Interviewer: What chemical problem does this site on HypA, the hydrogenase maturation nickel metallochaperone from an Omnitrophica bacterium, pose for a nanobody?

Designer: It is a strand in which acidic and polar side chains alternate with hydrophobic ones, lying beside a helix. A binder has to satisfy backbone groups, cover nonpolar surface and accommodate charge all at once. Every structure and change in binding here is computed, not measured.

Interviewer: The target sequence is MHEYSLVNSVIKSIINKTKDLNIKKITSIKIKLGKLKMVSKEEFQDTFSFLASNTICEGAKLDIEETDDDILEIENIEVESDKD

The starting nanobody is EVQLVESGGGLVQPGGSLRLSCTTSTSLFSFDITGWYRQAPGKQRELVASISRGGILDYADSMKGRFTISRDNARNTVFLEMNNLTTEDTAVYYCNAIRFITRTFSVDYWGQGTQVTVSS

With both chains numbered sequentially, without an antibody scheme, how do they meet?

Designer: The binder's CDR3 residues Ser106 and Asp108, with framework Trp110, pair backbone to backbone with the target strand from Glu75 to Ser81. Binder Phe105 lies between that strand and the helix. Each mutant is compared with the best design so far, the baseline.

Interviewer: Is p.Asp32Asn predicted to bind more weakly or more strongly than the baseline?

Designer: Probably neither; the predictions are roughly equal. This CDR1 position makes no steady target contact as either acid or amide, and Asp32 stays.

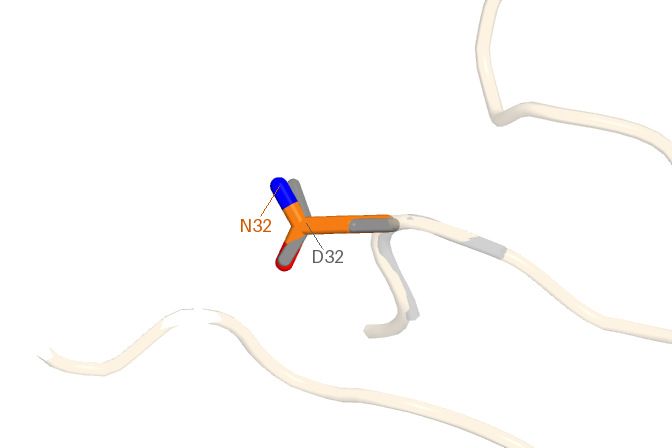
The site of p.Asp32Asn, with the old side chain gray and the new one orange; target residues, blue in these close-ups, are too distant to appear. Throughout, dashed lines are the polar contacts of just the one model drawn; the text goes by what most predictions agree on, which may be fewer bonds.

Interviewer: What is the net effect of p.Asp108Gln?

Designer: A predicted loss. The longer Gln keeps the backbone pairing with target Ile77 and Val79, but both it and binder Ser106 lose their hydrogen bonds to target Asn76. Leaving Asn76 without a replacement contact may be the cost, despite a new bond from binder Gln112 to target Glu80.

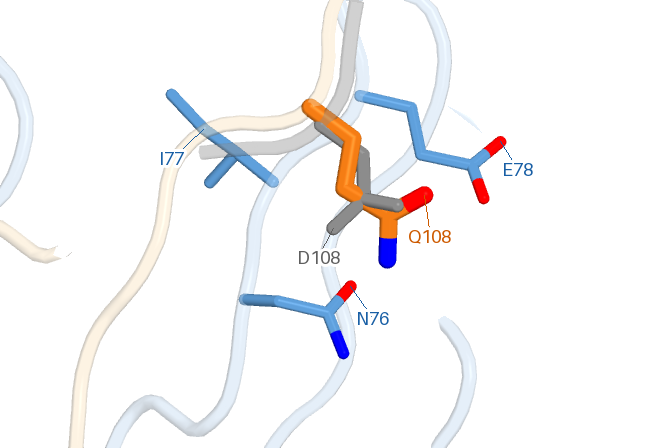
The edit p.Asp108Gln beside target Asn76, Ile77 and Glu78.

Interviewer: Would swapping in p.Ile101Tyr improve our hit?

Designer: No, it is a predicted setback. In CDR3, Ile101 grazes target Lys17 and Leu21. Tyr rests against Leu21, but binder Phe105 loses contact with target Asn76, so the bulky ring may disturb the loop's seating.

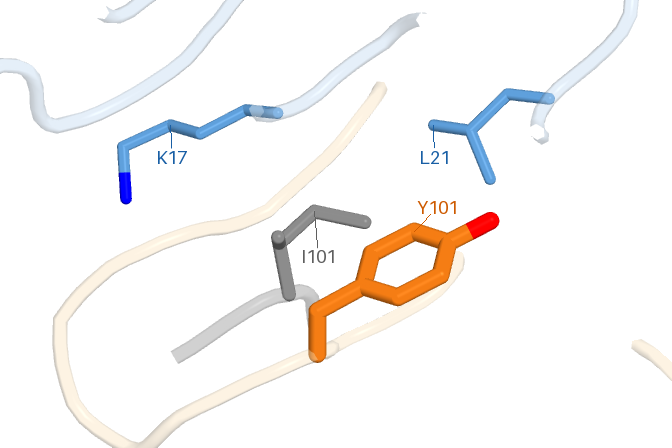
The edit p.Ile101Tyr with target Lys17 and Leu21.

Interviewer: Should p.Arg99Leu be considered a predicted gain-of-binding mutant?

Designer: Yes, it is predicted to gain binding. Arg99 in CDR3 only brushes target Leu21, whereas Leu settles against it. A nonpolar partner plausibly suits that leucine better than a charged one. This becomes the baseline.

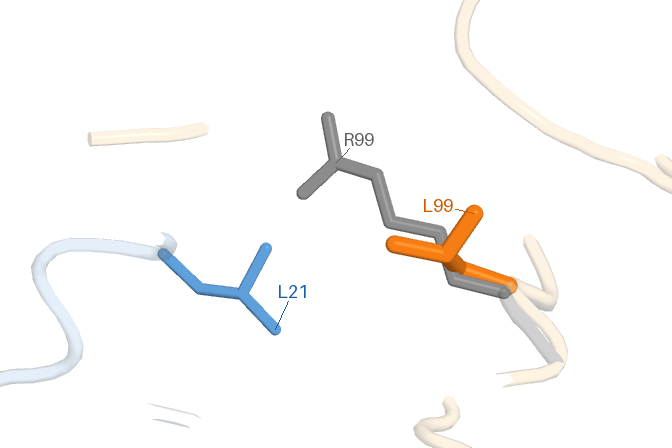
The edit p.Arg99Leu next to target Leu21.

Interviewer: Where does p.Ser106Asp stand relative to the baseline?

Designer: Behind it, in the prediction. The pairing with target Glu75 and Ile77 and the hydrogen bonds to Asn76 all persist, so the contacts don't explain it. An added negative charge near Glu75 is one possibility.

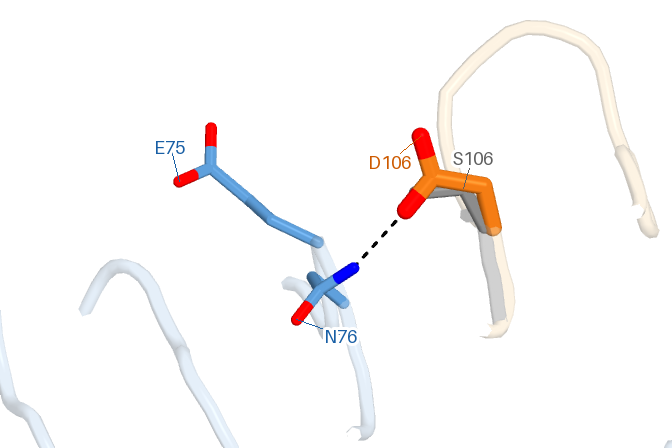
The edit p.Ser106Asp with target Glu75 and Asn76.

Interviewer: Would p.Phe105Ser + p.Ser106Gly be expected to bind more weakly or more strongly?

Designer: Much more weakly, the prediction says. Phe105 covers target Lys17, Ile74, Asn76 and Ile77, while Ser106 holds the strand. Neither replacement keeps a steady contact, and the pose changes. Losing the ring and loosening the backbone could both contribute.

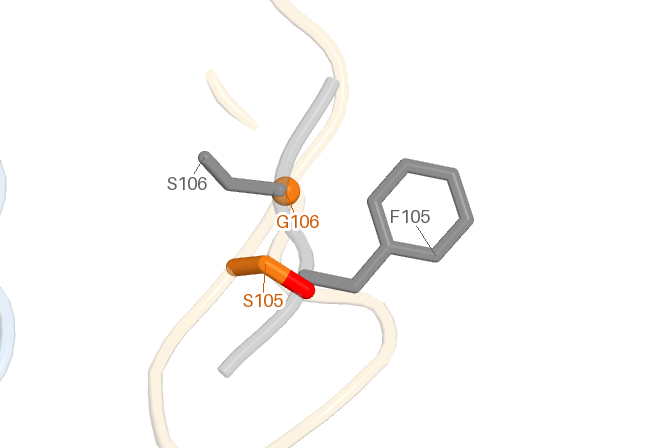
The edits p.Phe105Ser + p.Ser106Gly, with the old binder laid onto the new pose and no target residue near enough to draw.

Interviewer: What is the net effect of p.Ser52Thr + p.Asp108Ser?

Designer: A computed gain, and both edits carry forward. Position 52, in CDR2, has no steady target contact either way. Ser108 keeps Asp's contacts, including the hydrogen bond to target Asn76, while removing a negative charge beside Glu78. That may help, though neither edit is tested alone.

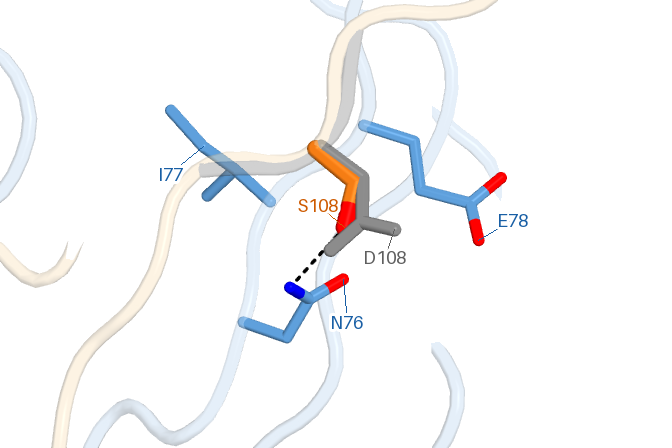
The edit p.Asp108Ser with target Asn76, Ile77 and Glu78.

Interviewer: Would p.Ile101Val + p.Arg103Pro improve our hit?

Designer: Yes, a predicted improvement, making this the baseline. Val101 touches target Lys17, as Ile does in the preceding design, and position 103 still has no steady contact. Nearby, binder Thr104 gains a hydrogen bond to target Glu73 and Phe105 reaches Thr18; framework Gln3 also meets Ser81. A smaller side chain and a rigid proline may settle the loop, but I can't divide the credit.

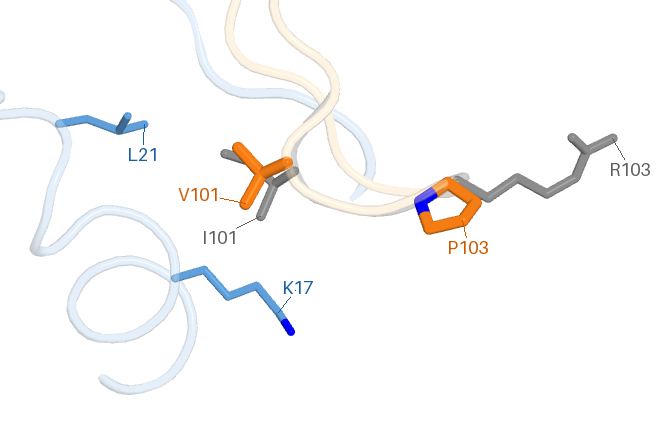
The edits p.Ile101Val + p.Arg103Pro with target Lys17 and Leu21.

Interviewer: Is p.Thr102Tyr + p.Phe105Leu modelled as a gain-of-binding mutant?

Designer: No, it is predicted to lose binding heavily. Tyr102, like Thr, only skims target Lys17, while Leu105 loses the ring's contacts with Thr18 and Ile77. New salt bridges, from binder Glu1 to target Lys24 and binder Arg45 to target Glu78, don't rescue it.

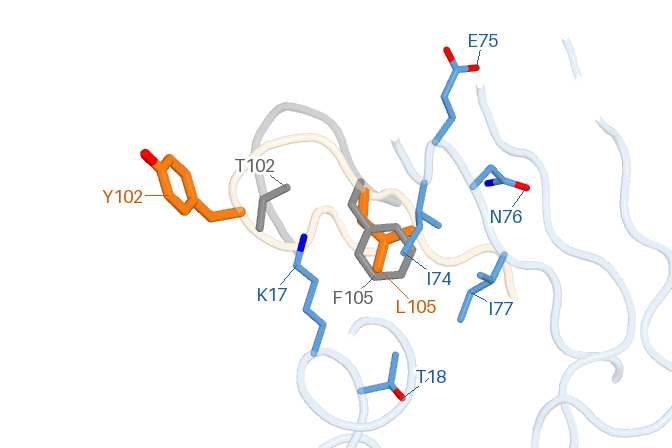
The edits p.Thr102Tyr + p.Phe105Leu with target residues including Lys17, Thr18 and Ile77.

Interviewer: Where does p.Leu99Arg + p.Ser108Glu stand?

Designer: Far behind the baseline, as modelled. No reliable pose emerges, so there are no new contacts to read. The pair removes the leucine facing target Leu21 and puts an acid back near Glu78, and either could hurt.

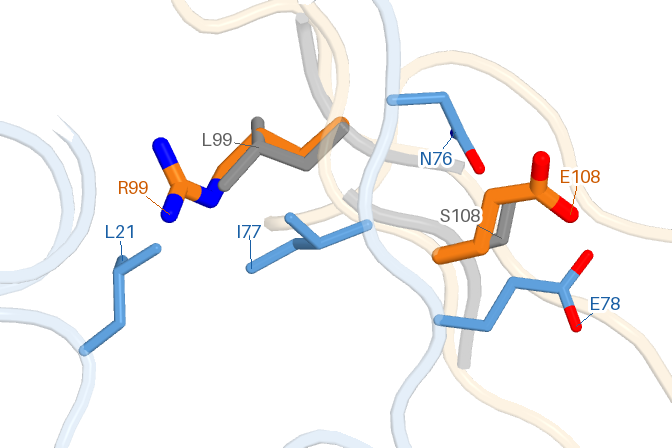
The edits p.Leu99Arg + p.Ser108Glu laid onto the earlier pose, with target Leu21, Asn76, Ile77 and Glu78.

Interviewer: Is p.Val107Tyr + p.Tyr109Ile predicted to bind more weakly or more strongly?

Designer: Far more weakly, by prediction. Ile109 keeps Tyr's contact with target Val79. Tyr107 extends beyond Val's partner, Ile77, to touch Leu21 and hydrogen-bond to the Lys17 backbone. But binder Leu99 and Val101 lose their hold on those same residues, suggesting that the ring displaces its neighbours.

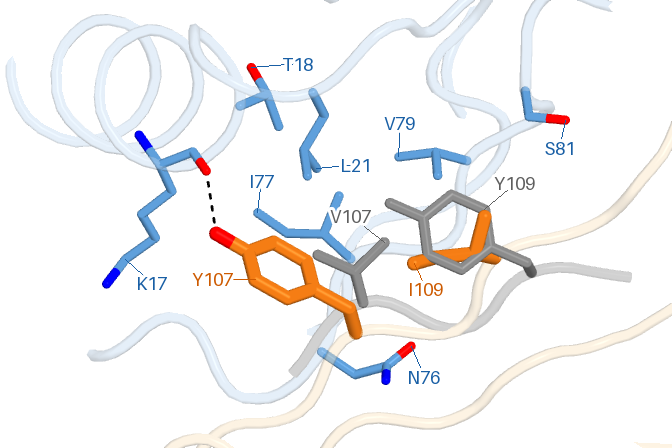
The edits p.Val107Tyr + p.Tyr109Ile with target residues including Lys17, Leu21, Ile77 and Val79.

Interviewer: What is the net effect of p.Phe105Leu alone?

Designer: A large predicted loss. Leu again misses target Thr18 and Ile77, and binder Thr104 loses its bond to target Glu73. This edit is thus enough to hurt without Tyr102. Hydrophobicity alone seems insufficient; Phe's flat ring probably fits between helix and strand better.

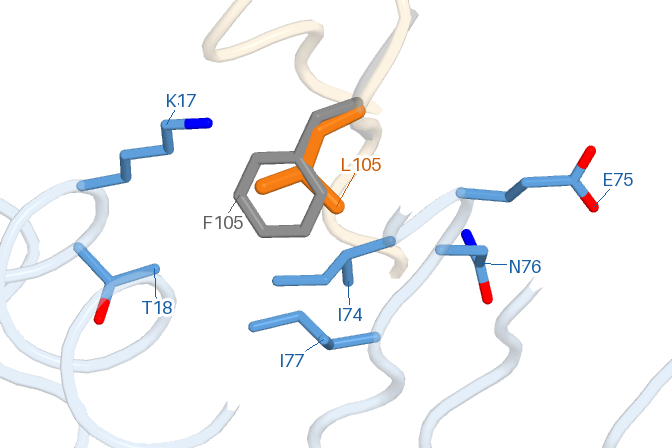
The edit p.Phe105Leu with target Lys17, Thr18 and Ile74 through Ile77.

Interviewer: Would p.Val107Ile + p.Ser108Trp improve our hit?

Designer: No, the prediction is a lateral change, so the baseline stays. Ile107 keeps target Ile77 and adds Ile23. Trp108 preserves the backbone pairing and lies against Asn76 and Glu78, but the binder's hydrogen bonds to Asn76 and Glu73 disappear. Added packing may offset the lost polar contacts.

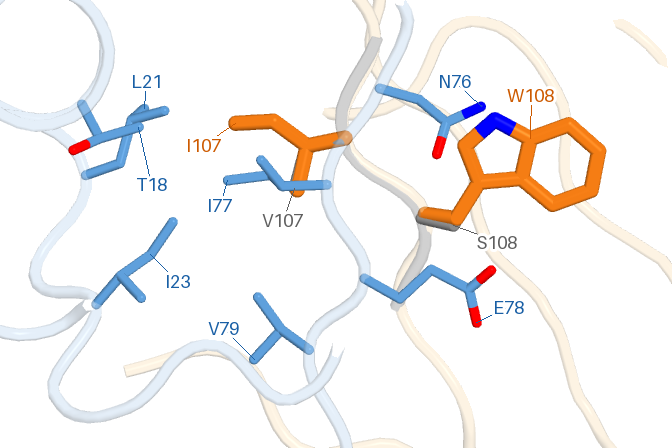
The edits p.Val107Ile + p.Ser108Trp with target residues including Ile23, Asn76, Ile77 and Glu78.

Interviewer: Does p.Thr102Ser + p.Thr104Asp count as a predicted gain in binding?

Designer: No, the computed binding falls sharply. Ser102 loses Thr's faint contact with target Lys17. Asp104 gives up the hydrogen bond to Glu73 and merely grazes Ile74 and Glu75. An acid among glutamates is a plausible liability, though it isn't isolated here.

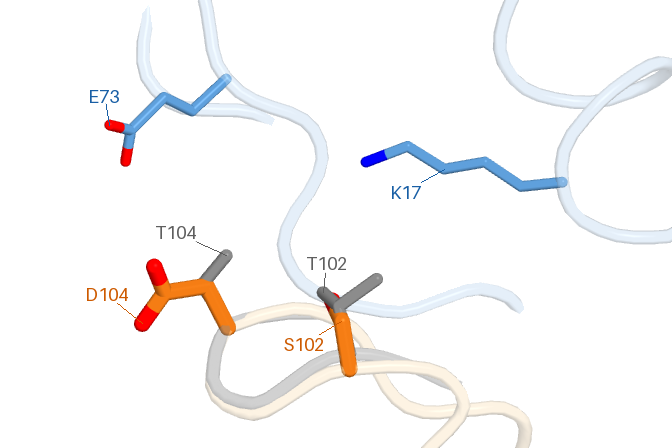
The edits p.Thr102Ser + p.Thr104Asp with target Lys17 and Glu73.

Interviewer: Where does p.Phe105Asn + p.Val107Trp stand?

Designer: Far behind, in the prediction. The pose changes, and neither position keeps a steady contact. A polar amide replacing the ring and a bulky indole replacing Val could each spoil the fit around target Ile77.

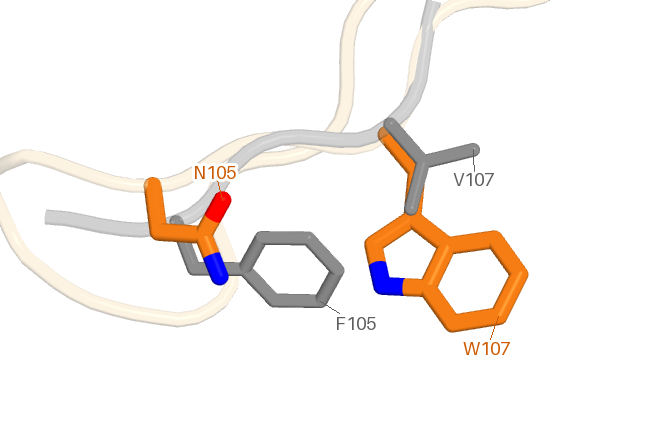
The edits p.Phe105Asn + p.Val107Trp, with the old binder laid onto the new pose and no target residue close enough to show.

Interviewer: Would p.Thr104Tyr + p.Phe105Trp be expected to bind more weakly or more strongly?

Designer: Much more weakly, as modelled. Tyr104 lacks Thr's bond to target Glu73. Trp105 reaches Ile14 and Glu75 but leaves Thr18 and Asn76. A larger aromatic may sit differently in this space, although either edit could be responsible.

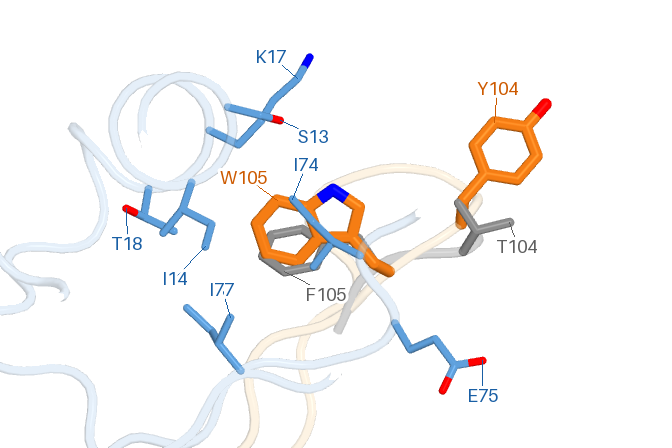
The edits p.Thr104Tyr + p.Phe105Trp with target residues including Ile14, Lys17, Thr18 and Ile74.

Interviewer: What is the net effect of p.Thr102Arg + p.Ser106Asn?

Designer: A large expected loss. Arg102 drops the light contact with target Lys17. Asn106 keeps the strand pairing but loses Ser's bonds to Asn76, while binder Val101 and Thr104 release target Lys17 and Glu73. The loop may be seated less well, through either edit.

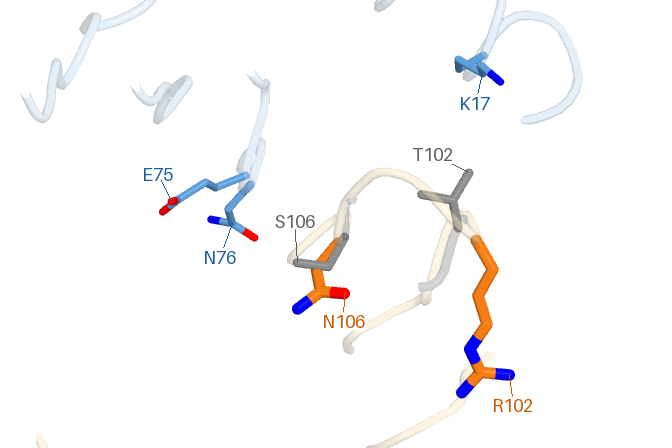
The edits p.Thr102Arg + p.Ser106Asn with target Lys17, Glu75 and Asn76.

Interviewer: Which design comes out best overall?

Designer: The one carrying p.Ser52Thr + p.Arg99Leu + p.Ile101Val + p.Arg103Pro + p.Asp108Ser. It is predicted to bind far better than the start, with a confidently modelled interface.

Its sequence is EVQLVESGGGLVQPGGSLRLSCTTSTSLFSFDITGWYRQAPGKQRELVASITRGGILDYADSMKGRFTISRDNARNTVFLEMNNLTTEDTAVYYCNAILFVTPTFSVSYWGQGTQVTVSS

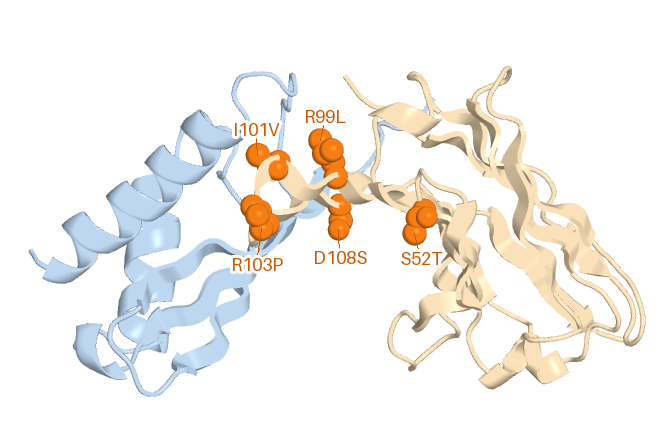
The final complex, with the target pale blue, the binder pale orange and side chains that differ from the start as orange spheres.

Interviewer: So what does this target want from a binder?

Designer: The predictions favor backbone pairing through binder positions 106, 108 and 110, with Phe105 bridging the target's helix and strand. They favor modest aliphatic side chains around it: Leu99 against target Leu21, Val101 against Lys17, and Val or perhaps Ile at 107 against Ile77. Small hydroxyl residues suit the polar face, with Thr104 bonding to target Glu73, and Ser106 and Ser108 to Asn76, although Trp108 is tolerated alongside Ile107. Pro103 and Thr52 come with predicted gains, but only in pairs.

The predictions disfavor replacing Phe105, putting large rings at 101 or 107, and placing acids at 104, 106 or 108 along this already acidic strand, with the caution that several of these lessons rest on paired edits.